# Nanobody substitutions against ribosome-binding factor A

The site on ribosome-binding factor A from Cyanobacterium stanieri poses a mixed chemical problem. Nonpolar side chains from helix and strand lie among backbone groups, serine hydroxyls and acidic residues. A binder must cover the greasy surface without leaving polar groups, its own or the target's, cut off from both water and a partner.

Target sequence: MANSRRIEKVSSLIKREVSQMLISEIKDDRVGAGMVSITHVEVSGDLQHAKIFVSIYGTAEAKRETMEGLKACTPFVRRSLGQKISLRHTPEIRFREDSSLEKGDQLIQLINRITPLEEEEIGAEE

Starting nanobody (VHH): DVQLVESGGGLVNPGGSLRLSCAASGRTSSINILGWFRQAPGKEREFVVAINRRGTTIDAVSLEGRFTISRDNAKNTVYLQINSLRPEDTAVYYCASYNVPLVESLPNPSSVRYWGQGTLVTVSS

Here is the predicted structure of the unmutated complex.
């Protein structure tokens, strides 16, 4: 069983890599039926299973179609993860809808809070 | 490659309406999300609205629902209806295409793959 720190590191890595795949690699049109964000990833203690939680903005039909697209691309996502992360076994993955933030509050307000690090302060070019 | 060509900009009176068009050509089968940004003089480009292939839309909250996007997939064209125009809407309006958006990345101009040349909207006072 992996300790909680390793579980957190693997979860964060999966979130980052799958988010990038959604931006640049996944081509199934159904994935774009709604507007998708990954909210968090839960990894089992043995690192064999990962649940990837998503929030989808859209109608109920758009959410259903988005989830169908994500399910269909799951083998591609798992294979790509295997190429990108250094684990002895690539976890089995499953997408789940995160209903706690069905529409999100303010899209632009949420995105304006994207980095707690002082990138804008760093961008001030001292 | 994808080309985006905007049209429909011009001079309008406050309170008026204008309809912008963006025609996409080239490898349009790879286009899922189309959207609009605008850039007022001396300001950075800001997100206005986006629409996916199936008609789901997201708009900037500050626009108060005055901007409506629609899409004709057969013509590879999106339209932006702008109502109740105000002088602060004066800007160059740019069509934008994305590959696959995450909701958190839509307002970021660096997430846009292809830009149009822009069309100027001027709201007189």
């Amino acid at each position: 069983m992996a300790n909680s720190r390793r579980i957190e590191k693997v979860s964060s890595l999966i979130k980052r890599e799958v988010s990038q795949m959604l931006i640049s690699e996944i081509k199934d049109d159904r994935v774009g039926a709604g507007m998708v964000s990954i909210t968090h990833v839960e990894v089992s203690g043995d690192l064999q299973h990962a649940k990837i939680f998503v929030s989808i903005y859209g109608t109920a039909e758009a959410k259903r179609e988005t989830m169908e697209g994500l399910k269909a691309c799951t083998p591609f996502v798992r294979r790509s993860l295997g190429q990108k992360i250094s684990l002895r076994h690539t976890p089995e993955i499953r997408f789940r809808e995160d209903s706690s933030l069905e529409k999100g509050d303010q899209l632009i307000q949420l995105i304006n809070r994207i980095t707690p690090l002082e990138e804008e302060e760093i961008g001030a070019e001292e | 490659d994808v080309q985006l060509v905007e049209s429909g900009g011009g001079l309008v009176n406050p309170g008026g309406s204008l309809r912008l068009s963006c025609a996409a050509s080239g490898r349009t089968s790879s286009i899922n999300i189309l959207g609009w940004f605008r850039q007022a003089p001396g300001k950075e480009r800001e997100f206005v609205v986006a629409i996916n292939r199936r008609g789901t839309t997201i708009d900037a909250v500050s626009l108060e629902g005055r901007f409506t996007i629609s899409r004709d997939n057969a013509k590879n064209t999106v339209y932006l209806q702008i109502n109740s125009l105000r002088p602060e809407d004066t800007a160059v309006y740019y069509c934008a295409s994305y590959n696959v958006p995450l909701v958190e990345s839509l307002p970021n101009p660096s997430s846009v793959r292809y830009w149009g040349q822009g069309t100027l909207v001027t709201v007189s006072s």

All structures and outcomes here are computed, and the rankings express predicted interface quality without experimental support. Numbering is sequential along each chain and follows no antibody scheme.

At the start, the binder's CDR3 places Val100 on target Leu22, and Leu102 among target Ser19, Leu22, Ile23 and Val36. Binder Val103 pairs its backbone with target Val36 and joins binder Ile33 and Ile58 around target Met35. In CDR2, Arg54 forms salt bridges with target Glu61 and Glu65. Each mutant is built on and compared with the reference, the best design so far, and all substitutions are in the binder.

## Asn52Asp and Leu102Asn

The mutant carrying Asn52Asp and Leu102Asn ranks worse than the starting design. In the reference, Asn52 hydrogen-bonds to the backbone of target Ala33, and Leu102 fills a largely nonpolar patch. The mutant has no reliable pose, so its contacts are unknown. Aspartate lacks the amide donor and asparagine is a polar replacement for leucine, so either substitution could be responsible.

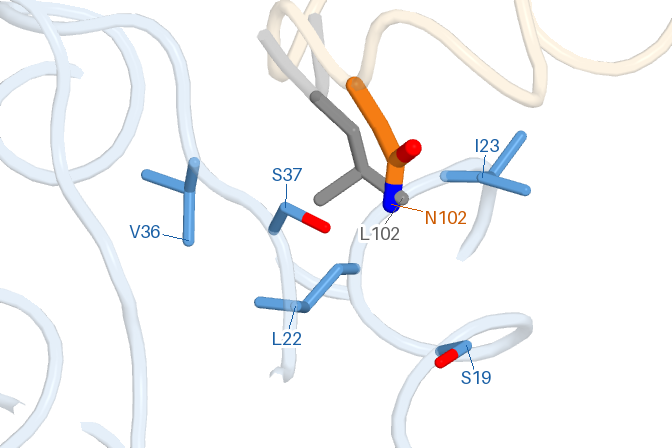
Leu102Asn beside target Ser19, Leu22, Ile23, Val36 and Ser37, with the old side chain gray, the new one orange and target residues blue. Throughout, dashed lines are the polar contacts of just the one model drawn; a bond that most other predictions lack is treated as absent in the text.

## Asn99Lys

Asn99Lys is predicted to be tolerated, ranking about level with the reference, and is not carried forward. Both side chains only graze target Ile23, which suggests that this CDR3 position is too peripheral for the added charge to matter.

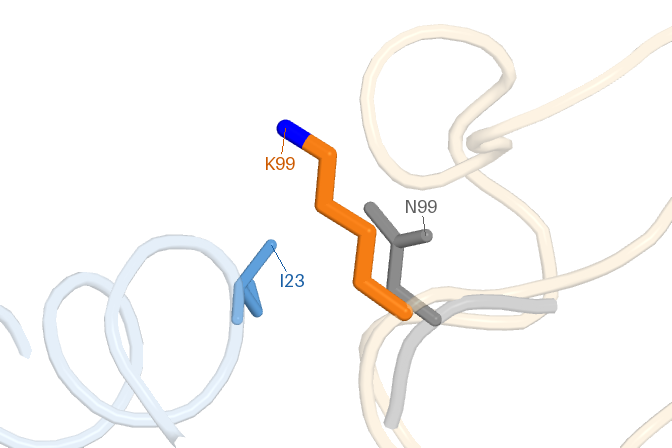
Asn99Lys next to target Ile23.

## Asn52Arg and Leu102His

Combining Asn52Arg with Leu102His has a negative predicted effect, and no dependable placement emerges. Arginine may be too long to reproduce the hydrogen bond to target Ala33, while histidine brings a polar ring to the patch around target Leu22 and Ile23. The two effects cannot be separated.

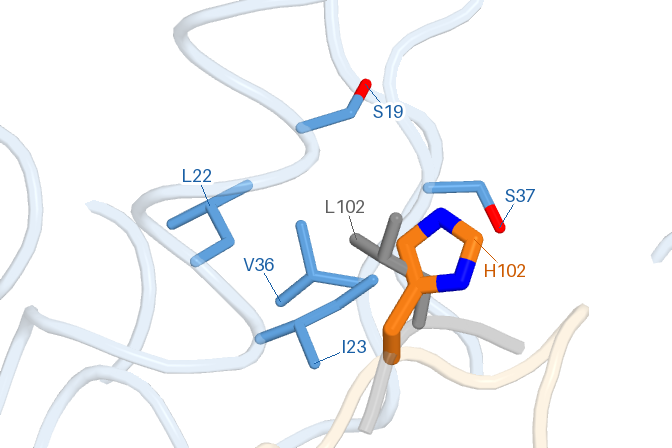
Leu102His, laid onto the reference pose, with target Ser19, Leu22, Ile23, Val36 and Ser37.

## Ser111Asn

Ser111Asn ranks better and becomes the reference. Serine at this CDR3 position makes no persistent contact, whereas the longer asparagine just reaches target Ile23. The gain belongs to this single substitution, although so light a touch hardly explains it.

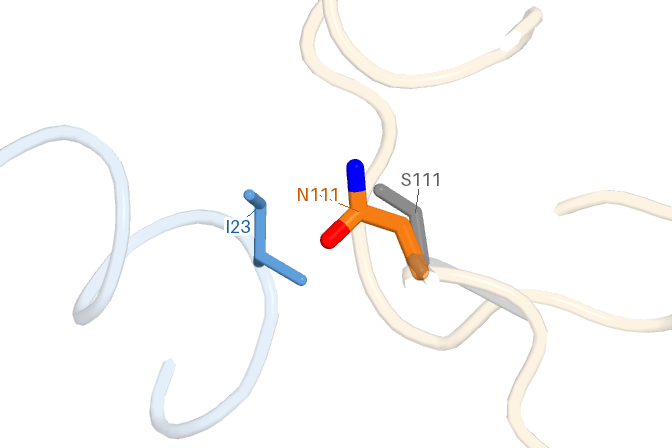
Ser111Asn near target Ile23, with the previous binder laid onto the new pose.

## Asn52Leu and Leu102Arg

Together, Asn52Leu and Leu102Arg are expected to reduce affinity sharply. In the current reference, Asn52 hydrogen-bonds to the backbone of target Gly32 and rests on Met35, while Leu102 also reaches target Ile38. The mutant cannot be placed with confidence. Leucine has no side-chain donor, and arginine would probably have to bury its charge against hydrocarbon.

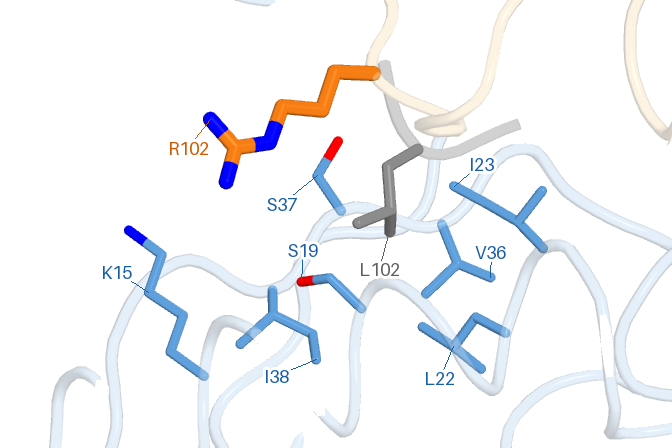
Leu102Arg with target Lys15, Ser19, Leu22, Ile23, Val36, Ser37 and Ile38.

## Asp59Lys and Glu104Asp

The pair Asp59Lys and Glu104Asp is predicted to be highly damaging, and leaves the pose uncertain. Binder Asp59 only brushes target residues Leu110 to Arg113. Binder Glu104 is more engaged, hydrogen-bonding to target Ser37 and the Ile38 backbone and lying against Leu107. Aspartate keeps the charge but is one methylene shorter, so it may fall short of these partners. The charge reversal at position 59 may also contribute.

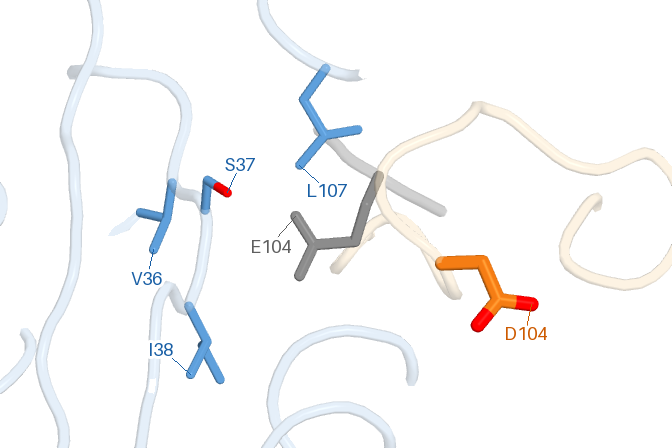
Glu104Asp, laid onto the reference pose, with target Val36, Ser37, Ile38 and Leu107.

## Asn32Gln and Leu102Asp

With Asn32Gln and Leu102Asp, the design ranks far worse and yields no trustworthy pose. Asn32 in CDR1 has only marginal contact with target Gly32, whereas Leu102 sits between the target's helix and strand. The cost of stripping water from a carboxylate there is the likelier cause, though Asn32Gln is not tested alone.

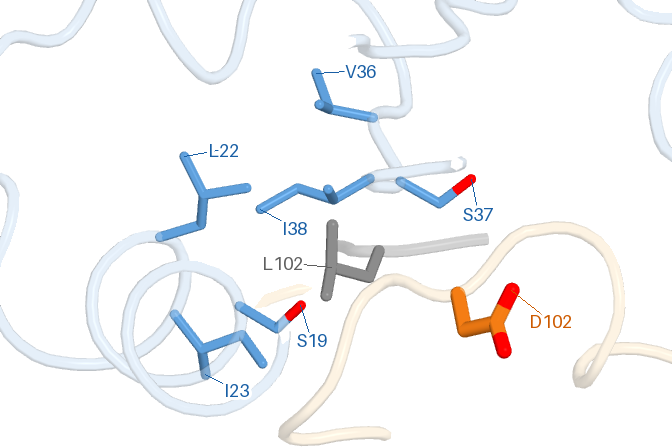
Leu102Asp among target Ser19, Leu22, Ile23, Val36, Ser37 and Ile38.

## Arg54Trp and Gly55Thr

The predicted effect of Arg54Trp with Gly55Thr is negative. Tryptophan keeps the arginine's contact with target Ala33 and adds Ala62, but gives up the salt bridge to Glu65. Thr55 loses the glycine's faint contact with target Thr115. The binder also shifts, and its Glu104 no longer bonds to the target Ile38 backbone. The added packing apparently does not repay these polar losses.

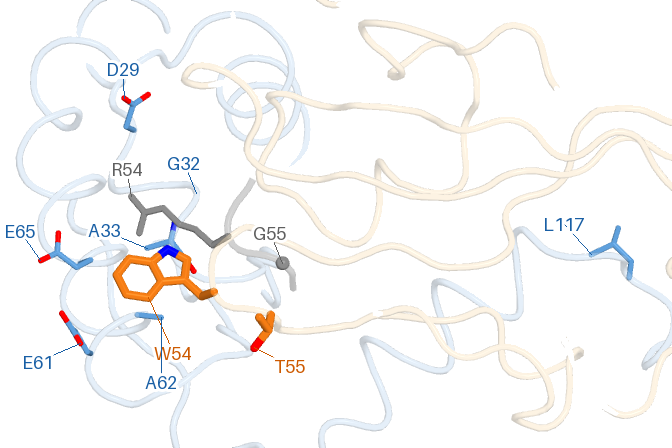
Arg54Trp and Gly55Thr with nearby target residues, including Ala33, Glu61, Ala62 and Glu65.

## Ala50Val

Ala50Val alone is expected to reduce affinity greatly. Binder Ala50 makes only glancing contact with target Met35, yet the valine mutant has no well-defined pose. A branched side chain may crowd that methionine or the binder residues around it, but the contacts do not establish this.

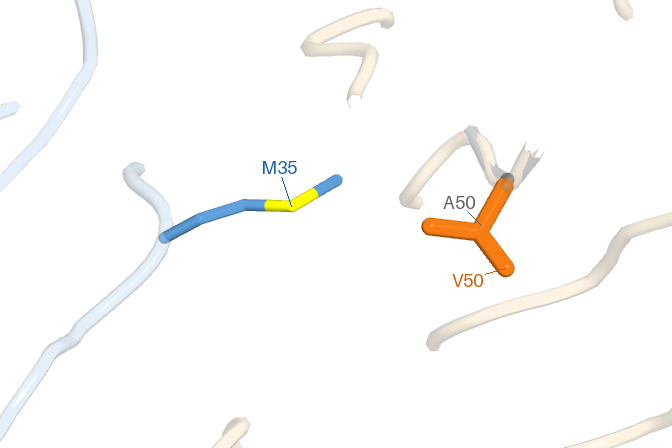
Ala50Val, laid onto the reference pose, beside target Met35.

## Ile58Val and Ser105Ala

Ile58Val with Ser105Ala is predicted to be advantageous, and both enter the reference. Val58 stays on target Met35 but lets go of Ile111, while Ala105 lies against target Ile23 as the serine does. The hydrogen bond to the target Gly32 backbone passes from binder Asn52 to Asn32. Removing a hydroxyl beside an isoleucine plausibly improves the match, but neither substitution can be credited separately.

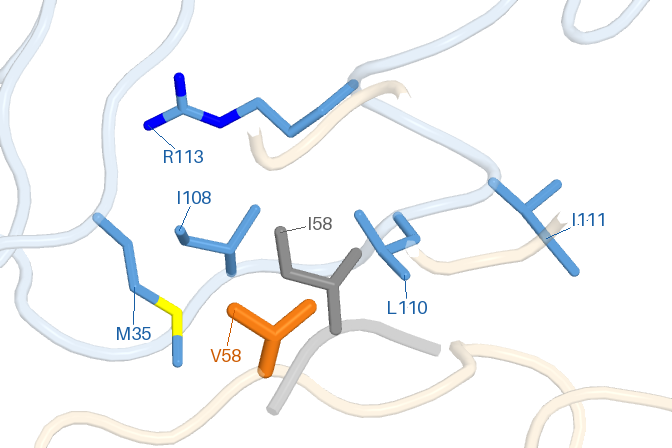
Ile58Val with target Met35, Ile108, Leu110, Ile111 and Arg113.

## Val100Gly and Pro107Tyr

Val100Gly and Pro107Tyr are jointly expected to enhance affinity, and this mutant becomes the reference. Where Val100 leans on target Ile23, Gly100 forms a backbone-to-backbone hydrogen bond with it. The pose moves, and binder Val61 leaves target Asn112. Glycine may let the loop approach more closely. Neither residue at position 107 holds a steady contact, but removing a proline could also help CDR3 rearrange.

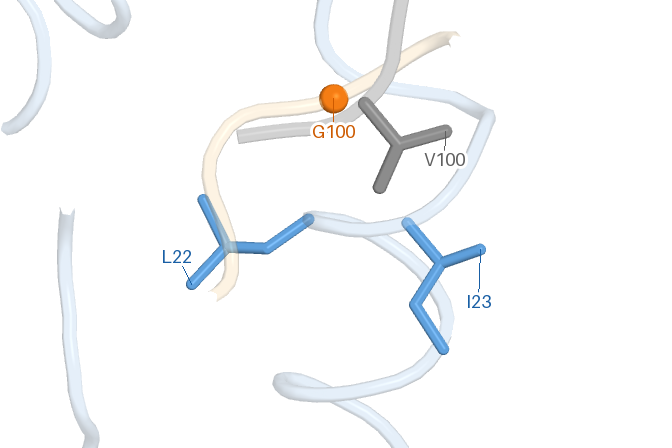
Val100Gly beside target Leu22 and Ile23.

## Ala50Leu and Pro101Trp

The mutant with Ala50Leu and Pro101Trp ranks far worse. Binder Pro101 sits on target Val31 and Gly32 and shares a backbone hydrogen bond with Val36. Tryptophan spreads further, onto target Leu22, Ile26 and Asp29, and bonds to the Leu22 and Ile26 backbones instead. Leu50, like alanine, scarcely meets target Met35.

In the shifted pose, binder Arg53 gains a salt bridge to target Asp29. However, binder Gly100 loses its bond to target Ile23, and binder Thr56 and Val103 leave target Gly58 and Tyr57, respectively. The new contacts seem to displace a better arrangement, and bulk at position 50 may add to the cost, as Ala50Val suggests.

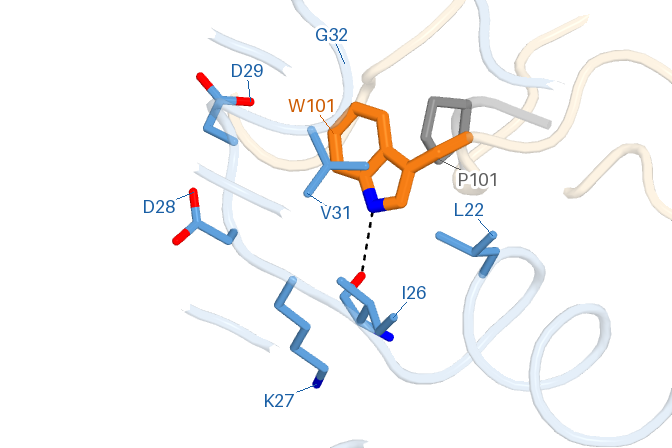
Pro101Trp with target residues including Leu22, Ile26, Asp29, Val31 and Gly32, the reference being laid onto the new pose.

## Thr56Met and Leu102Tyr

Thr56Met plus Leu102Tyr is predicted to be damaging. Met56 keeps the threonine's contacts with target Tyr57 and Gly58. Tyr102 retains the leucine's partners, adds target Val36 and Ser37, and hydrogen-bonds to Ser19. Binder Val58 and Val103 gain some packing, but Val103 leaves target Tyr57, and binder Glu104 loses its packing against target Ser37 and its bond to the Ile38 backbone. The larger ring probably makes its contacts at its neighbors' expense.

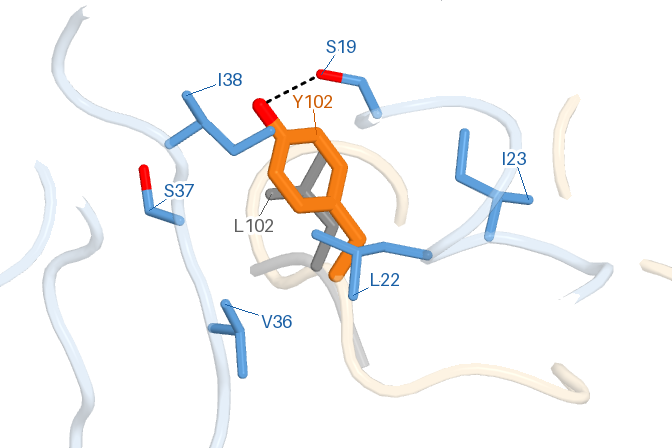
Leu102Tyr with target Ser19, Leu22, Ile23, Val36, Ser37 and Ile38, the reference being laid onto the new pose.

## Thr56Ile and Tyr107Asp

The predicted effect of Thr56Ile with Tyr107Asp is neutral, so the reference stands. Ile56 keeps target Gly58 and trades Tyr57 for Met35, while Asp107, like tyrosine, has no lasting contact. As the pose shifts, binder Val58 and Val103 meet target Ile111, and binder Val61 meets target Leu110. Both substituted positions appear permissive, unless opposing effects cancel.

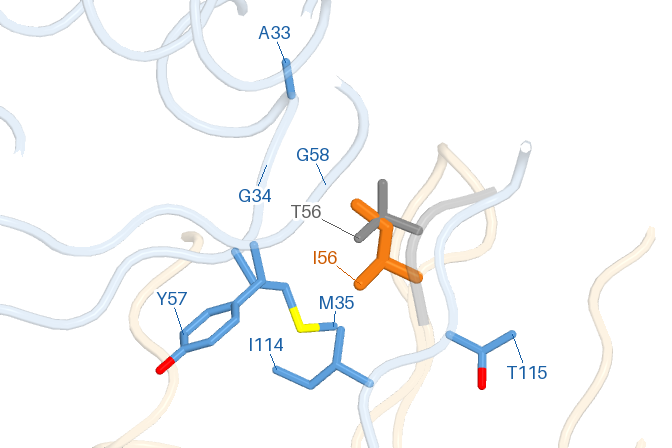
Thr56Ile with surrounding target residues, including Met35, Tyr57 and Gly58.

## Leu102Asp and Ala105Ser

Leu102Asp with the reversion Ala105Ser has a strongly negative predicted effect. Asp102 still touches target Leu22 and Ile23 but loses Ser19 and Ile38, while Ser105 remains on target Ile23. The pose changes: binder Val103 gains target Ser37, but binder Pro101 leaves target Gly32 and binder Glu104 loses its bond to the target Ile38 backbone. Because earlier references accommodate Ser105, the charge in the nonpolar patch is the more probable cause.

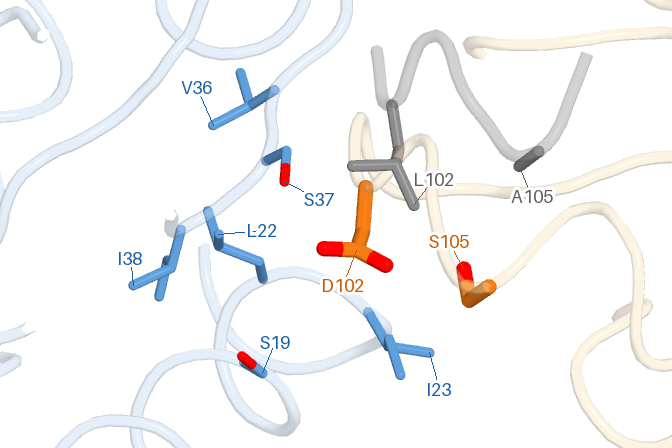
Leu102Asp and Ala105Ser with target Ser19, Leu22, Ile23, Val36, Ser37 and Ile38.

## The design with Ile58Val, Val100Gly, Ser105Ala, Pro107Tyr and Ser111Asn

The best design overall carries these five substitutions. It ranks far better than the start, and its interface is predicted with confidence.

Final sequence: DVQLVESGGGLVNPGGSLRLSCAASGRTSSINILGWFRQAPGKEREFVVAINRRGTTVDAVSLEGRFTISRDNAKNTVYLQINSLRPEDTAVYYCASYNGPLVEALYNPSNVRYWGQGTLVTVSS

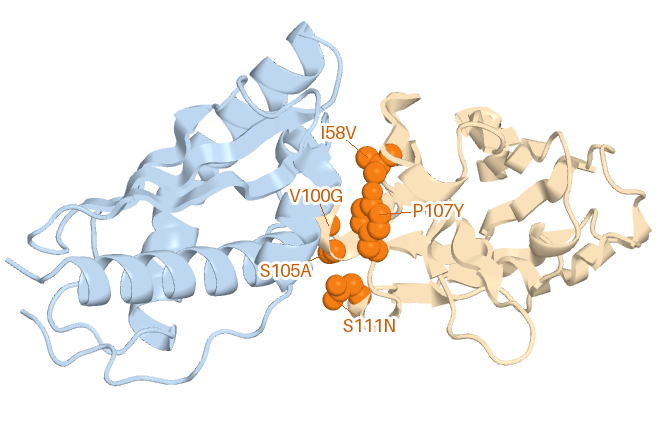
The final complex, with the target pale blue, the binder pale orange and side chains that differ from the start as orange spheres.

The predictions favor a CDR3 that combines compact nonpolar side chains with backbone hydrogen bonds. Leucine at 102 covers target Ser19, Leu22, Ile23 and Ile38. Binder Gly100 bonds to the backbone of target Ile23, and binder Pro101 and Val103 to that of target Val36. Glutamate at 104 has the reach for target Ser37 and Ile38, while binder Ala105 and Asn111 rest against target Ile23.

Outside CDR3, the favored design surrounds target Met35 with binder Ile33, Asn52 and Val58, and keeps a small alanine at 50. Binder Asn32 and Asn52 hydrogen-bond to the target backbone at Gly32 and Ala33, and binder Arg54 pairs with target Glu65. Binder positions 56, 99 and 107 appear to allow variation.

The predictions disfavor polar, charged or aromatic replacements at 102, added bulk at 50 or 101, a shorter acid at 104, and replacement of Asn52 or Arg54. Of these warnings, only the one for position 50 rests on an isolated substitution. Overall, they favor preserving the close fit and hydrogen bonds along the target strand over adding contacts with larger side chains.